User: A loop glutamate of this cupin domain protein sits ringed by the side chains of an antibody Fv.

Target: MFENDKVQVAHITLKPGEQLKKHVTPRDVLFYVLEGTGIVEIGEEKKEVGKDTLIGSPAKIPHRWYNQSAGTLTVLLLKLS

Starting Fv: VH: QVQLVQSGAEVKKPGSSVKVSCKASGGSFTYYYMHWVRQAPGQGLEWIGRIMPSWGETNYNQKFKGRATITADKSTSTAYMELSSLRSEDTAVYYCARPGGILEGEKGYWGQGTLVTVSS VL: QIQLTQSPSSLSASVGDRVTITCSASSSVTTMYWYQQKPGKAPKAWIYYTSFLDSGVPSRFSGSGSGTDYTLTISSLQPEDFATYYCQQGGIDTFTFGGGTKVEIK

Computed backbone of the complex, before any changes:
Amino acid sequence: MFENDKVQVAHITLKPGEQLKKHVTPRDVLFYVLEGTGIVEIGEEKKEVGKDTLIGSPAKIPHRWYNQSAGTLTVLLLKLS
Amino acid sequence: QVQLVQSGAEVKKPGSSVKVSCKASGGSFTYYYMHWVRQAPGQGLEWIGRIMPSWGETNYNQKFKGRATITADKSTSTAYMELSSLRSEDTAVYYCARPGGILEGEKGYWGQGTLVTVSS
Amino acid sequence: QIQLTQSPSSLSASVGDRVTITCSASSSVTTMYWYQQKPGKAPKAWIYYTSFLDSGVPSRFSGSGSGTDYTLTISSLQPEDFATYYCQQGGIDTFTFGGGTKVEIK
């Protein structure tokens, strides 16, 4: 994990069948898929995304992730100021 | 270009049920919530509920739990709303609505509305 | 359940006026949606996620707010802007509409 006054960088790892439950964050977030395939939900929409995909999630909008694949899903997240 | 086309107007008796359809064309159906909203004559908008077609996940306005059932058929890109135990106060125009989104940059869309009249 | 109160319920204004419509929630919400409806027509999506204009919405419209208080603003009212505007909140799983604000052109 990396952090300074402009950005916090971390990652999420989901095993097959795991999910990041729907929640709201106060900051804008960028997601970048490092490995695997997953489904991201932002607000009222979902999208299946794979490696090397960048996704923006505006502050205060619900989001969640699912791993319905057979492999590991690894997502880099950047929380922005 | 997305279109939401709803089934035609219906006249129903109290105590019966109605099922309104909403067919989507020209855009994403499976990965967007589809909402149902009604508007009684001369009144404002009232949210009934929604469905995510990809999962079948539904959420309902508490007022309509037990009477409303929202479903989707992904193979025909059609959502349905069924309302049971109809009363005269259920007379309204019923709309389906698909919100816009940021992932694909799609705009929001509403169906043309379906008038349901409940009278004895 | 979160209640939304729109103010005013109606207003009359002249072409070129700045118009502000408010939507107050009974408890804090994270975002607000806005819809435009003309008589005899289905509503149209107008503003989503508090401040994002739907495609094709004129730039004279803007949305803002946080917590319990949200606004829709028309910077310079045009004749085609007469309509009823509805706010809608959505939490994680449930949604409610405000009562609407009718905008009439003098």
């Amino acid at each position: 994990m990396f952090e300074n006054d402009k950005v916090q960088v971390a990652h999420i790892t989901l095993k097959p069948g795991e999910q990041l439950k729907k929640h709201v964050t106060p900051r804008d977030v960028l997601f970048y898929v490092l490995e695997g395939t997953g489904i991201v939900e932002i607000g009222e929409e979902k999208k299946e995304v794979g490696k090397d995909t960048l996704i923006g999630s505006p502050a205060k909008i619900p989001h969640r992730w699912y791993n319905q694949s057979a492999g590991t899903l690894t997502v880099l997240l950047l929380k922005l100021s | 270009q997305v279109q939401l086309v709803q089934s035609g107007a219906e006249v129903k008796k109290p105590g019966s049920s109605v099922k309104v359809s909403c067919k989507a064309s020209g855009g994403s159906f499976t990965y967007y919530y589809m909402h149902w909203v009604r508007q009684a004559p001369g009144q404002g908008l009232e949210w009934i509920g929604r469905i995510m077609p990809s999962w079948g996940e539904t959420n309902y306005n508490q007022k309509f739990k037990g009477r409303a059932t929202i479903t989707a058929d992904k193979s025909t890109s059609t959502a349905y709303m069924e309302l049971s135990s109809l009363r005269s106060e259920d007379t309204a125009v019923y709309y389906c609505a698909r919100p816009g989104g940021i992932l694909e940059g799609e705009k929001g869309y509403w169906g043309q509305g379906t008038l349901v009249t409940v009278s004895s | 359940q979160i209640q939304l109160t729109q103010s005013p319920s109606s207003l009359s204004a002249s072409v070129g006026d700045r118009v502000t419509i408010t939507c107050s929630a009974s408890s804090s919400v994270t975002t607000m949606y806005w819809y435009q409806q003309k008589p005899g027509k289905a509503p149209k999506a107008w503003i989503y996620y508090t401040s994002f204009l739907d495609s094709g919405v004129p730039s004279r419209f803007s949305g803002s707010g946080s917590g319990t208080d949200y606004t829709l603003t028309i910077s310079s009212l045009q004749p085609e802007d007469f309509a009823t505007y509805y706010c809608q909140q959505g939490g994680i799983d449930t949604f409610t509409f405000g009562g609407g604000t009718k905008v009439e052109i003098k």

How do they meet?

Advisor: The structures and binding outcomes here are all computed predictions, not measurements. Numbering is sequential along each chain, with H: for heavy, L: for light and no prefix for the target.

That glutamate, Glu44, forms a salt bridge with H:Arg50 and a hydrogen bond with H:His35. The heavy chain also follows the adjoining strand, Glu45 to Lys47, while the light chain covers Lys22, Val24 and Lys60 to Pro62. Each variant is compared with the parent, the best design so far.

User: What does H:Y32K + H:Y33V + H:P99Y + L:D93Q do?

Advisor: H:Tyr32 hydrogen-bonds to Glu45, H:Tyr33 and H:Pro99 rest against Glu44, and L:Asp93 pairs with Lys22. Predicted affinity decreases sharply. No reliable pose emerges, and although the surroundings of Glu44 may be disrupted, no single mutation can be blamed.

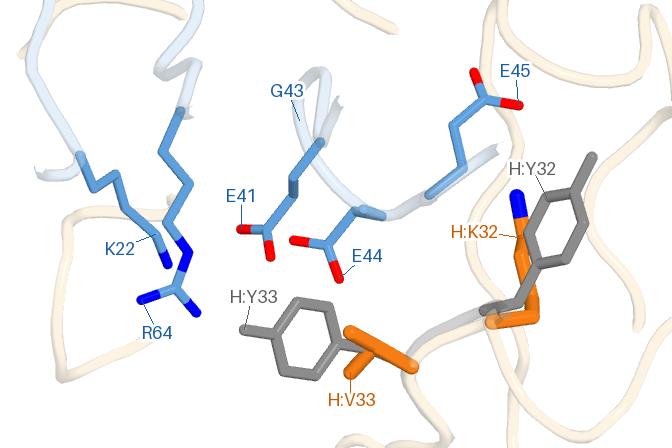
H:Y33V + H:Y32K are overlaid on the parent's pose, old side chains gray and new ones orange, with target residues including Glu44 and Glu45 in blue. Only one of the repeated predictions is pictured each time, with dashes for its possible hydrogen bonds; only those that persist from model to model count as bonds in the text.

User: And H:S54F?

Advisor: H:Ser54, in CDR-H2, only grazes Lys46. The variant scores below the parent. Its placement is uncertain, so contacts cannot explain why; the ring may fit poorly among its present neighbours.

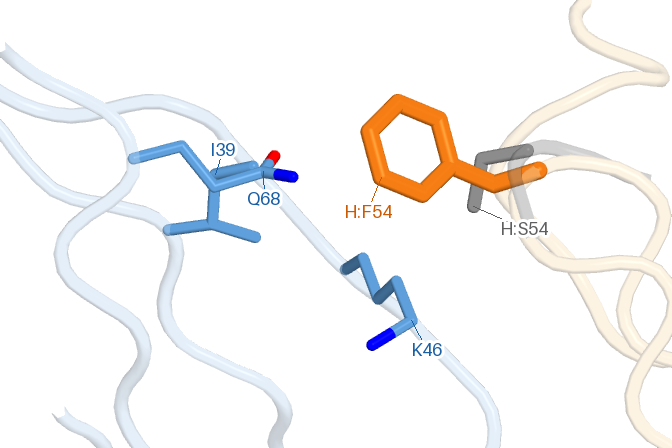
H:S54F is shown near Ile39, Lys46 and Gln68.

User: What about H:I102L in CDR-H3?

Advisor: H:Ile102 lies against Ile42 and Pro58, and its backbone hydrogen-bonds to Glu45. Predicted affinity is essentially unchanged, so the parent stays. Leucine keeps the backbone bond and Pro58 but loses Ile42, while L:Phe95 loses touch with Glu44. Those lost contacts appear dispensable here.

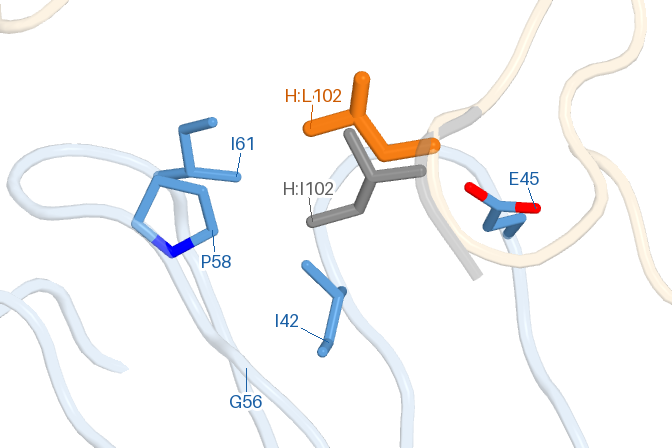
H:I102L appears with Ile42, Glu45 and Pro58.

User: How does L:Y49L fare?

Advisor: L:Tyr49, in CDR-L2, leans on Ile61. The modelled interface deteriorates badly, leaving no trustworthy pose. A broad aromatic ring may cover Ile61 in a way the shorter leucine cannot.

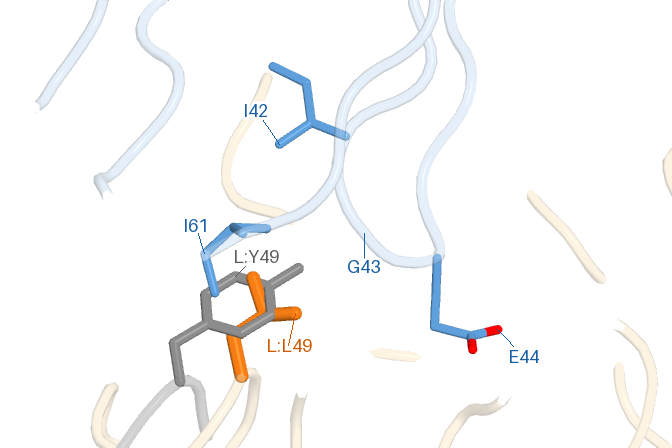
L:Y49L is drawn with Ile42, Glu44 and Ile61.

User: What happens with H:R50H?

Advisor: H:Arg50, in CDR-H2, bridges to Glu44 but lies near the similarly charged Lys22. This variant scores far below the parent and cannot be placed with confidence. Histidine is shorter and mostly neutral, so losing the salt bridge probably outweighs any relief from repulsion.

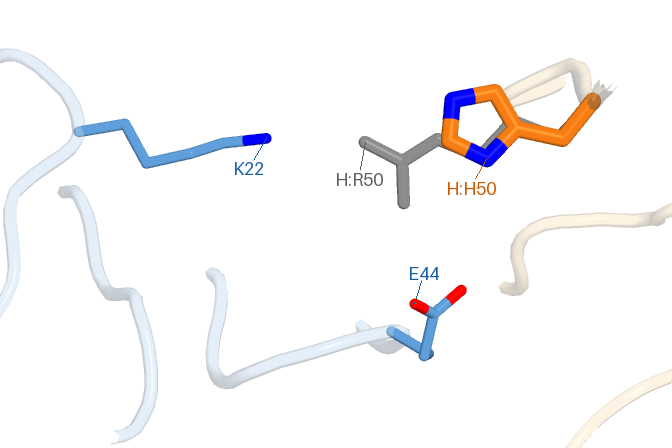
H:R50H is overlaid on the parent's pose beside Lys22 and Glu44.

User: And H:M52D, in the same loop?

Advisor: H:Met52 rests against Lys46. Predicted affinity increases greatly, and this variant becomes the parent. Aspartate forms a salt bridge with Lys46, which apparently outweighs its closeness to the negative Glu41. Elsewhere, H:Tyr33 gains a hydrogen bond to Arg64, H:His35 settles against Glu44 and H:Leu103 against Lys46. H:Glu57 no longer sits close to Glu41, and L:Ile92 loses Pro62.

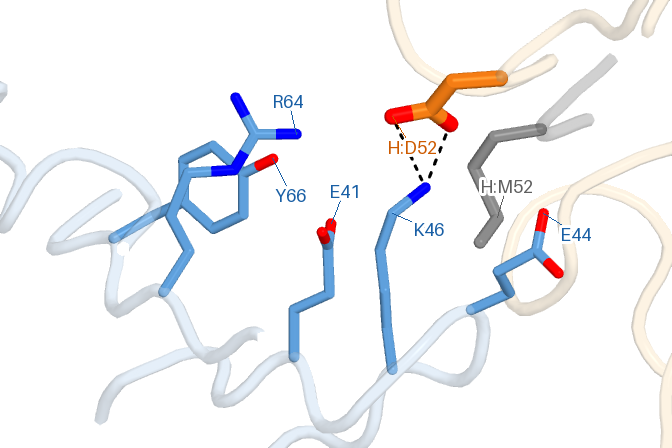
H:M52D is shown among Glu41, Lys46 and Arg64.

User: What of H:Y32F + H:S54R + H:G101Y + L:I92V?

Advisor: H:Tyr32 hydrogen-bonds to Glu45, which H:Gly101 brushes; H:Ser54 now hydrogen-bonds to Lys46, and L:Ile92 touches Lys22. The modelled interface deteriorates severely, with no dependable geometry. Removing the tyrosine hydroxyl or putting arginine beside Lys46 could contribute, but the effects are not separable.

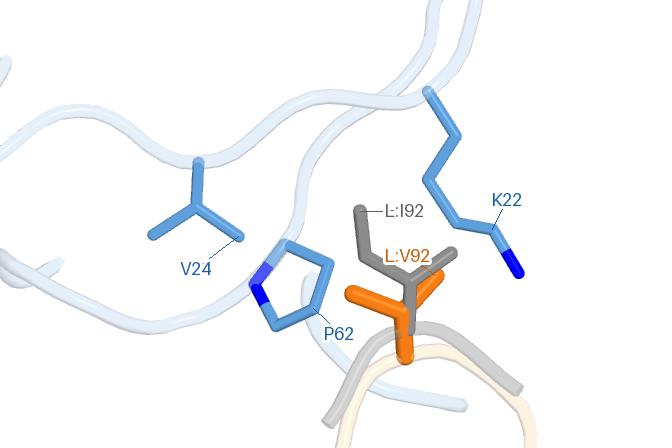
L:I92V appears with Lys22, Val24 and Pro62.

User: What does H:S54F do in the current parent?

Advisor: It removes the serine's hydrogen bond to Lys46. This time predicted affinity increases, and the mutation is carried forward. The ring lies against Ile39, Lys46 and Gln68, while H:Tyr33 loses its bond to Arg64. The two backgrounds differ only by H:M52D, so the smaller aspartate may leave room for the ring or hold Lys46 in a suitable position.

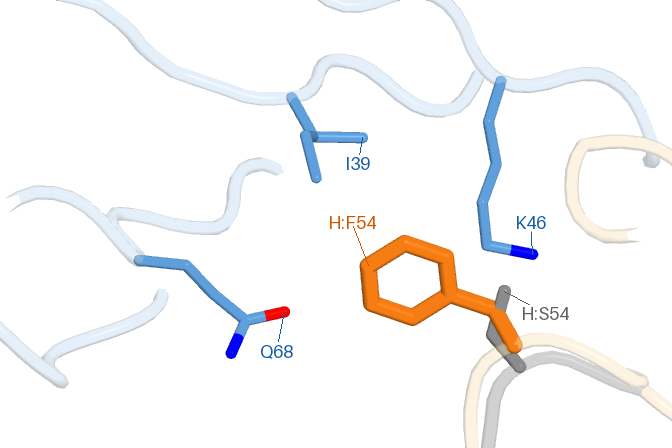
H:S54F is drawn beside Ile39, Lys46 and Gln68.

User: How about H:Y31F + H:Y33R + H:P99M + L:Y49P?

Advisor: H:Tyr31 contacts Lys46 and Lys47, H:Tyr33 hydrogen-bonds to Glu41 and the Glu44 backbone, H:Pro99 touches Glu44, and L:Tyr49 covers Ile61. The combination scores far below the parent and yields no credible pose. Losing the L:Tyr49 ring is a plausible cause, given L:Y49L, though the other mutations may matter too.

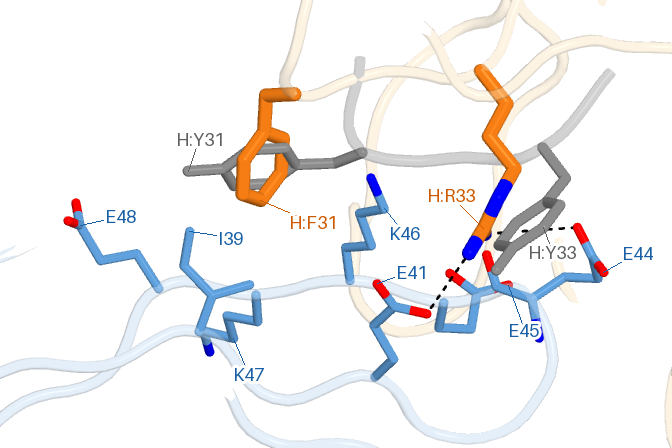
H:Y33R + H:Y31F are shown with Glu41, Glu44, Lys46 and Lys47.

User: And L:T31Y?

Advisor: L:Thr31, in CDR-L1, touches Ile61. Predicted affinity holds level, and threonine stays. Tyrosine keeps that contact and hydrogen-bonds to the Ala59 backbone, but L:Thr30 loses its bond to the Lys60 backbone, so gain and loss may cancel.

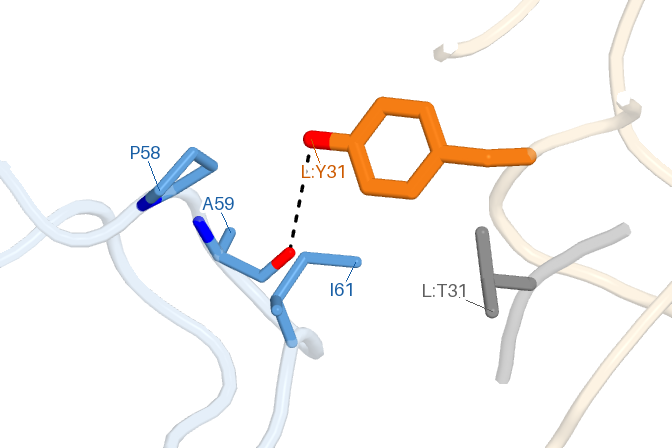
L:T31Y appears beside Pro58, Ala59 and Ile61.

User: What comes of H:Y33F + H:D52E + H:W55R + H:P99L?

Advisor: H:Tyr33 hydrogen-bonds to Glu41, H:Asp52 pairs with Lys46, H:Trp55 both touches and hydrogen-bonds to Tyr66, and H:Pro99 borders Glu44. Predicted affinity decreases steeply. The pose is too uncertain to read, but a missing hydroxyl or a longer acid could upset the arrangement around Glu41 and Lys46.

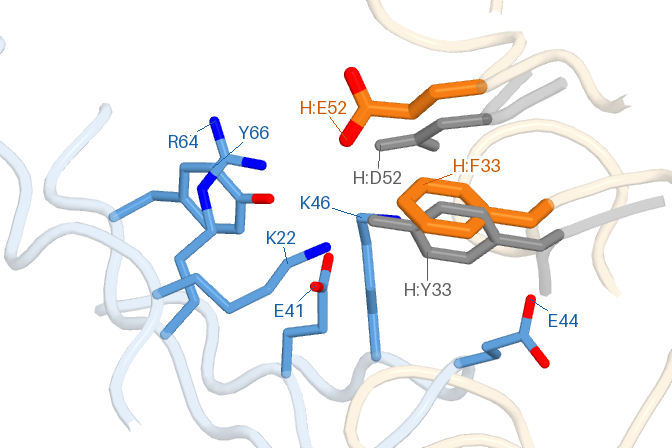
H:Y33F + H:D52E are overlaid on the parent's pose near Glu41, Glu44 and Lys46.

User: What about H:Y31D + H:W55D + H:E104R + L:F52R?

Advisor: H:Tyr31 contacts Lys46 and Lys47, H:Trp55 sits against Tyr66, H:Glu104 pairs with Lys47, and L:Phe52 has no lasting target contact. The modelled interface improves, and all four mutations enter the parent.

H:Arg104 forms a salt bridge with Glu45 and hydrogen-bonds to the Lys46 backbone, while still lying along Lys47. H:Asp31 keeps the backbone-to-backbone bond with Lys46. H:Asp55 only skims Tyr66, as L:Arg52 does Pro58. The new bonds from H:Arg104 offer a possible explanation, but no variant isolates that mutation.

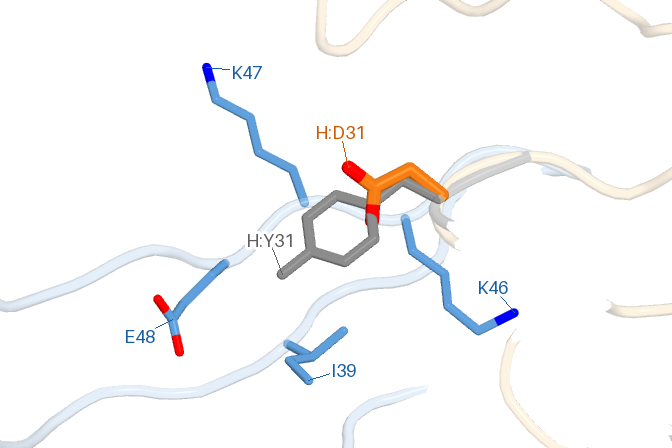
H:Y31D is drawn with Ile39, Lys46 and Lys47.

User: And H:D31S + H:I102L + L:T30L + L:T31Y?

Advisor: H:Asp31 contacts Lys46, H:Ile102 meets Ile42 and Pro58, L:Thr30 bonds to the Lys60 backbone, and L:Thr31 touches Ile61. The variant scores about even with the parent, which is retained. H:Ser31 keeps the backbone bond, H:Leu102 loses Ile42, and L:Leu30 trades its hydrogen bond for contact with Val24. L:Tyr31 adds Pro62, and H:Asp52 gains a salt bridge with Arg64. These exchanges seem to balance.

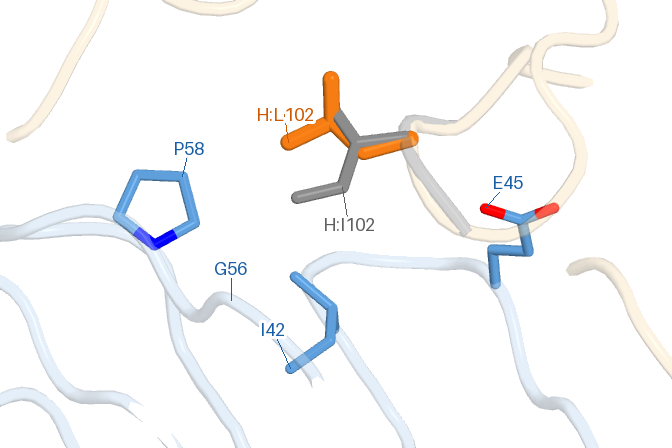
H:I102L is shown near Ile42, Glu45 and Pro58.

User: What does H:D31N do alone?

Advisor: H:Asp31, in CDR-H1, lies against Lys46 and bonds to its backbone. Predicted affinity barely moves, so aspartate remains. Asparagine makes the same contacts, suggesting that the charge matters little here.

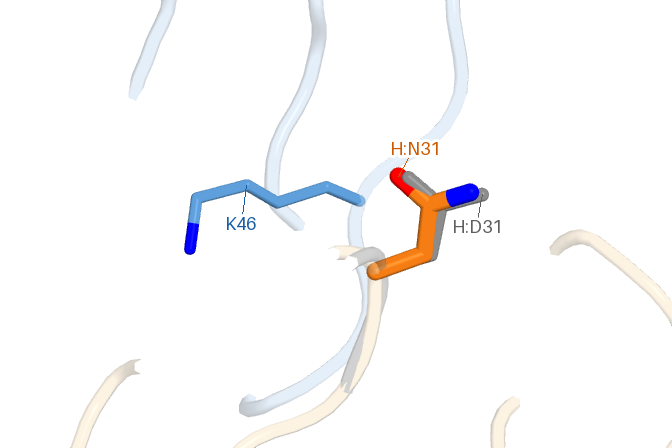
H:D31N appears next to Lys46.

User: How does H:M34I + H:P99L + L:T30L + L:T31Y fare?

Advisor: H:Met34 has no persistent target contact, H:Pro99 borders Glu44, and L:Thr30 and L:Thr31 meet Lys60 and Ile61, respectively. Predicted affinity decreases, and the parent stands.

H:Ile34 stays off the target, H:Leu99 still touches Glu44, L:Leu30 leaves Lys60 for Val24, and L:Tyr31 adds Pro62. H:Asp52 again pairs with Arg64, but H:Ile102 loses Ile42 and H:Arg104 loses its salt bridge with Glu45. Since the light-chain pair is tolerated in another combination, the heavy-chain mutations may be shifting CDR-H3.

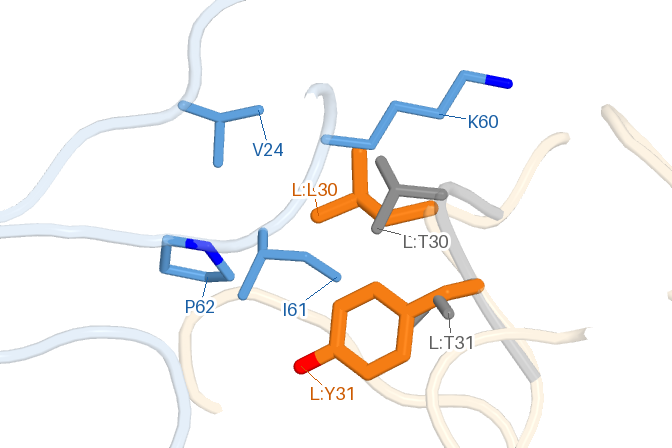
L:T31Y + L:T30L are drawn with Val24, Lys60, Ile61 and Pro62.

User: Which design ranks highest overall?

Advisor: The one carrying H:Y31D + H:M52D + H:S54F + H:W55D + H:E104R + L:F52R. It scores far above the start, and its interface is modelled with confidence.

Sequence: VH: QVQLVQSGAEVKKPGSSVKVSCKASGGSFTDYYMHWVRQAPGQGLEWIGRIDPFDGETNYNQKFKGRATITADKSTSTAYMELSSLRSEDTAVYYCARPGGILRGEKGYWGQGTLVTVSS VL: QIQLTQSPSSLSASVGDRVTITCSASSSVTTMYWYQQKPGKAPKAWIYYTSRLDSGVPSRFSGSGSGTDYTLTISSLQPEDFATYYCQQGGIDTFTFGGGTKVEIK

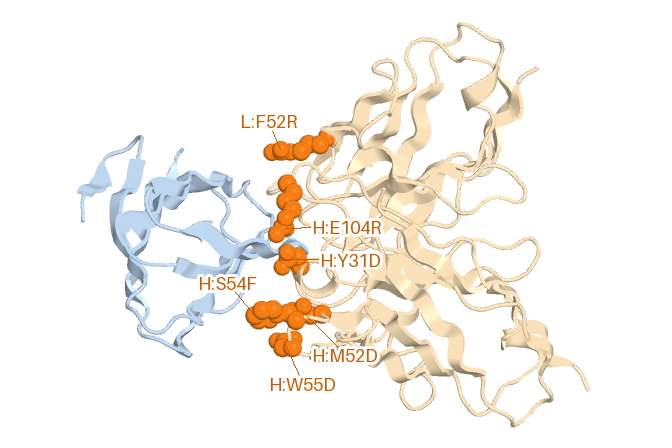
The whole complex shows the target in pale blue and the binder in pale orange, with side chains that differ from the start as orange spheres.

User: What does this target want from a binder?

Advisor: The predictions favor complementary charges along Glu44 to Lys46: arginine at H:50 for Glu44, backed by H:His35, and aspartate at H:52 for Lys46. Arginine at H:104 suits Glu45, though its support comes from a combined variant. Backbone hydrogen bonds from CDR-H1 and CDR-H3 align this stretch.

Around it they favor nonpolar cover: phenylalanine at H:54 against Ile39, provided H:Asp52 is present; aliphatic side chains at H:102 and H:103 near Pro58 and Ile42; and tyrosine at L:49 over Ile61. H:31 and L:31 tolerate some variety.

They argue against histidine at H:50 and leucine at L:49. Replacing H:Tyr32, H:Tyr33 or H:Pro99 also looks risky, since every variant that does so scores below its parent, although none changes one of them alone.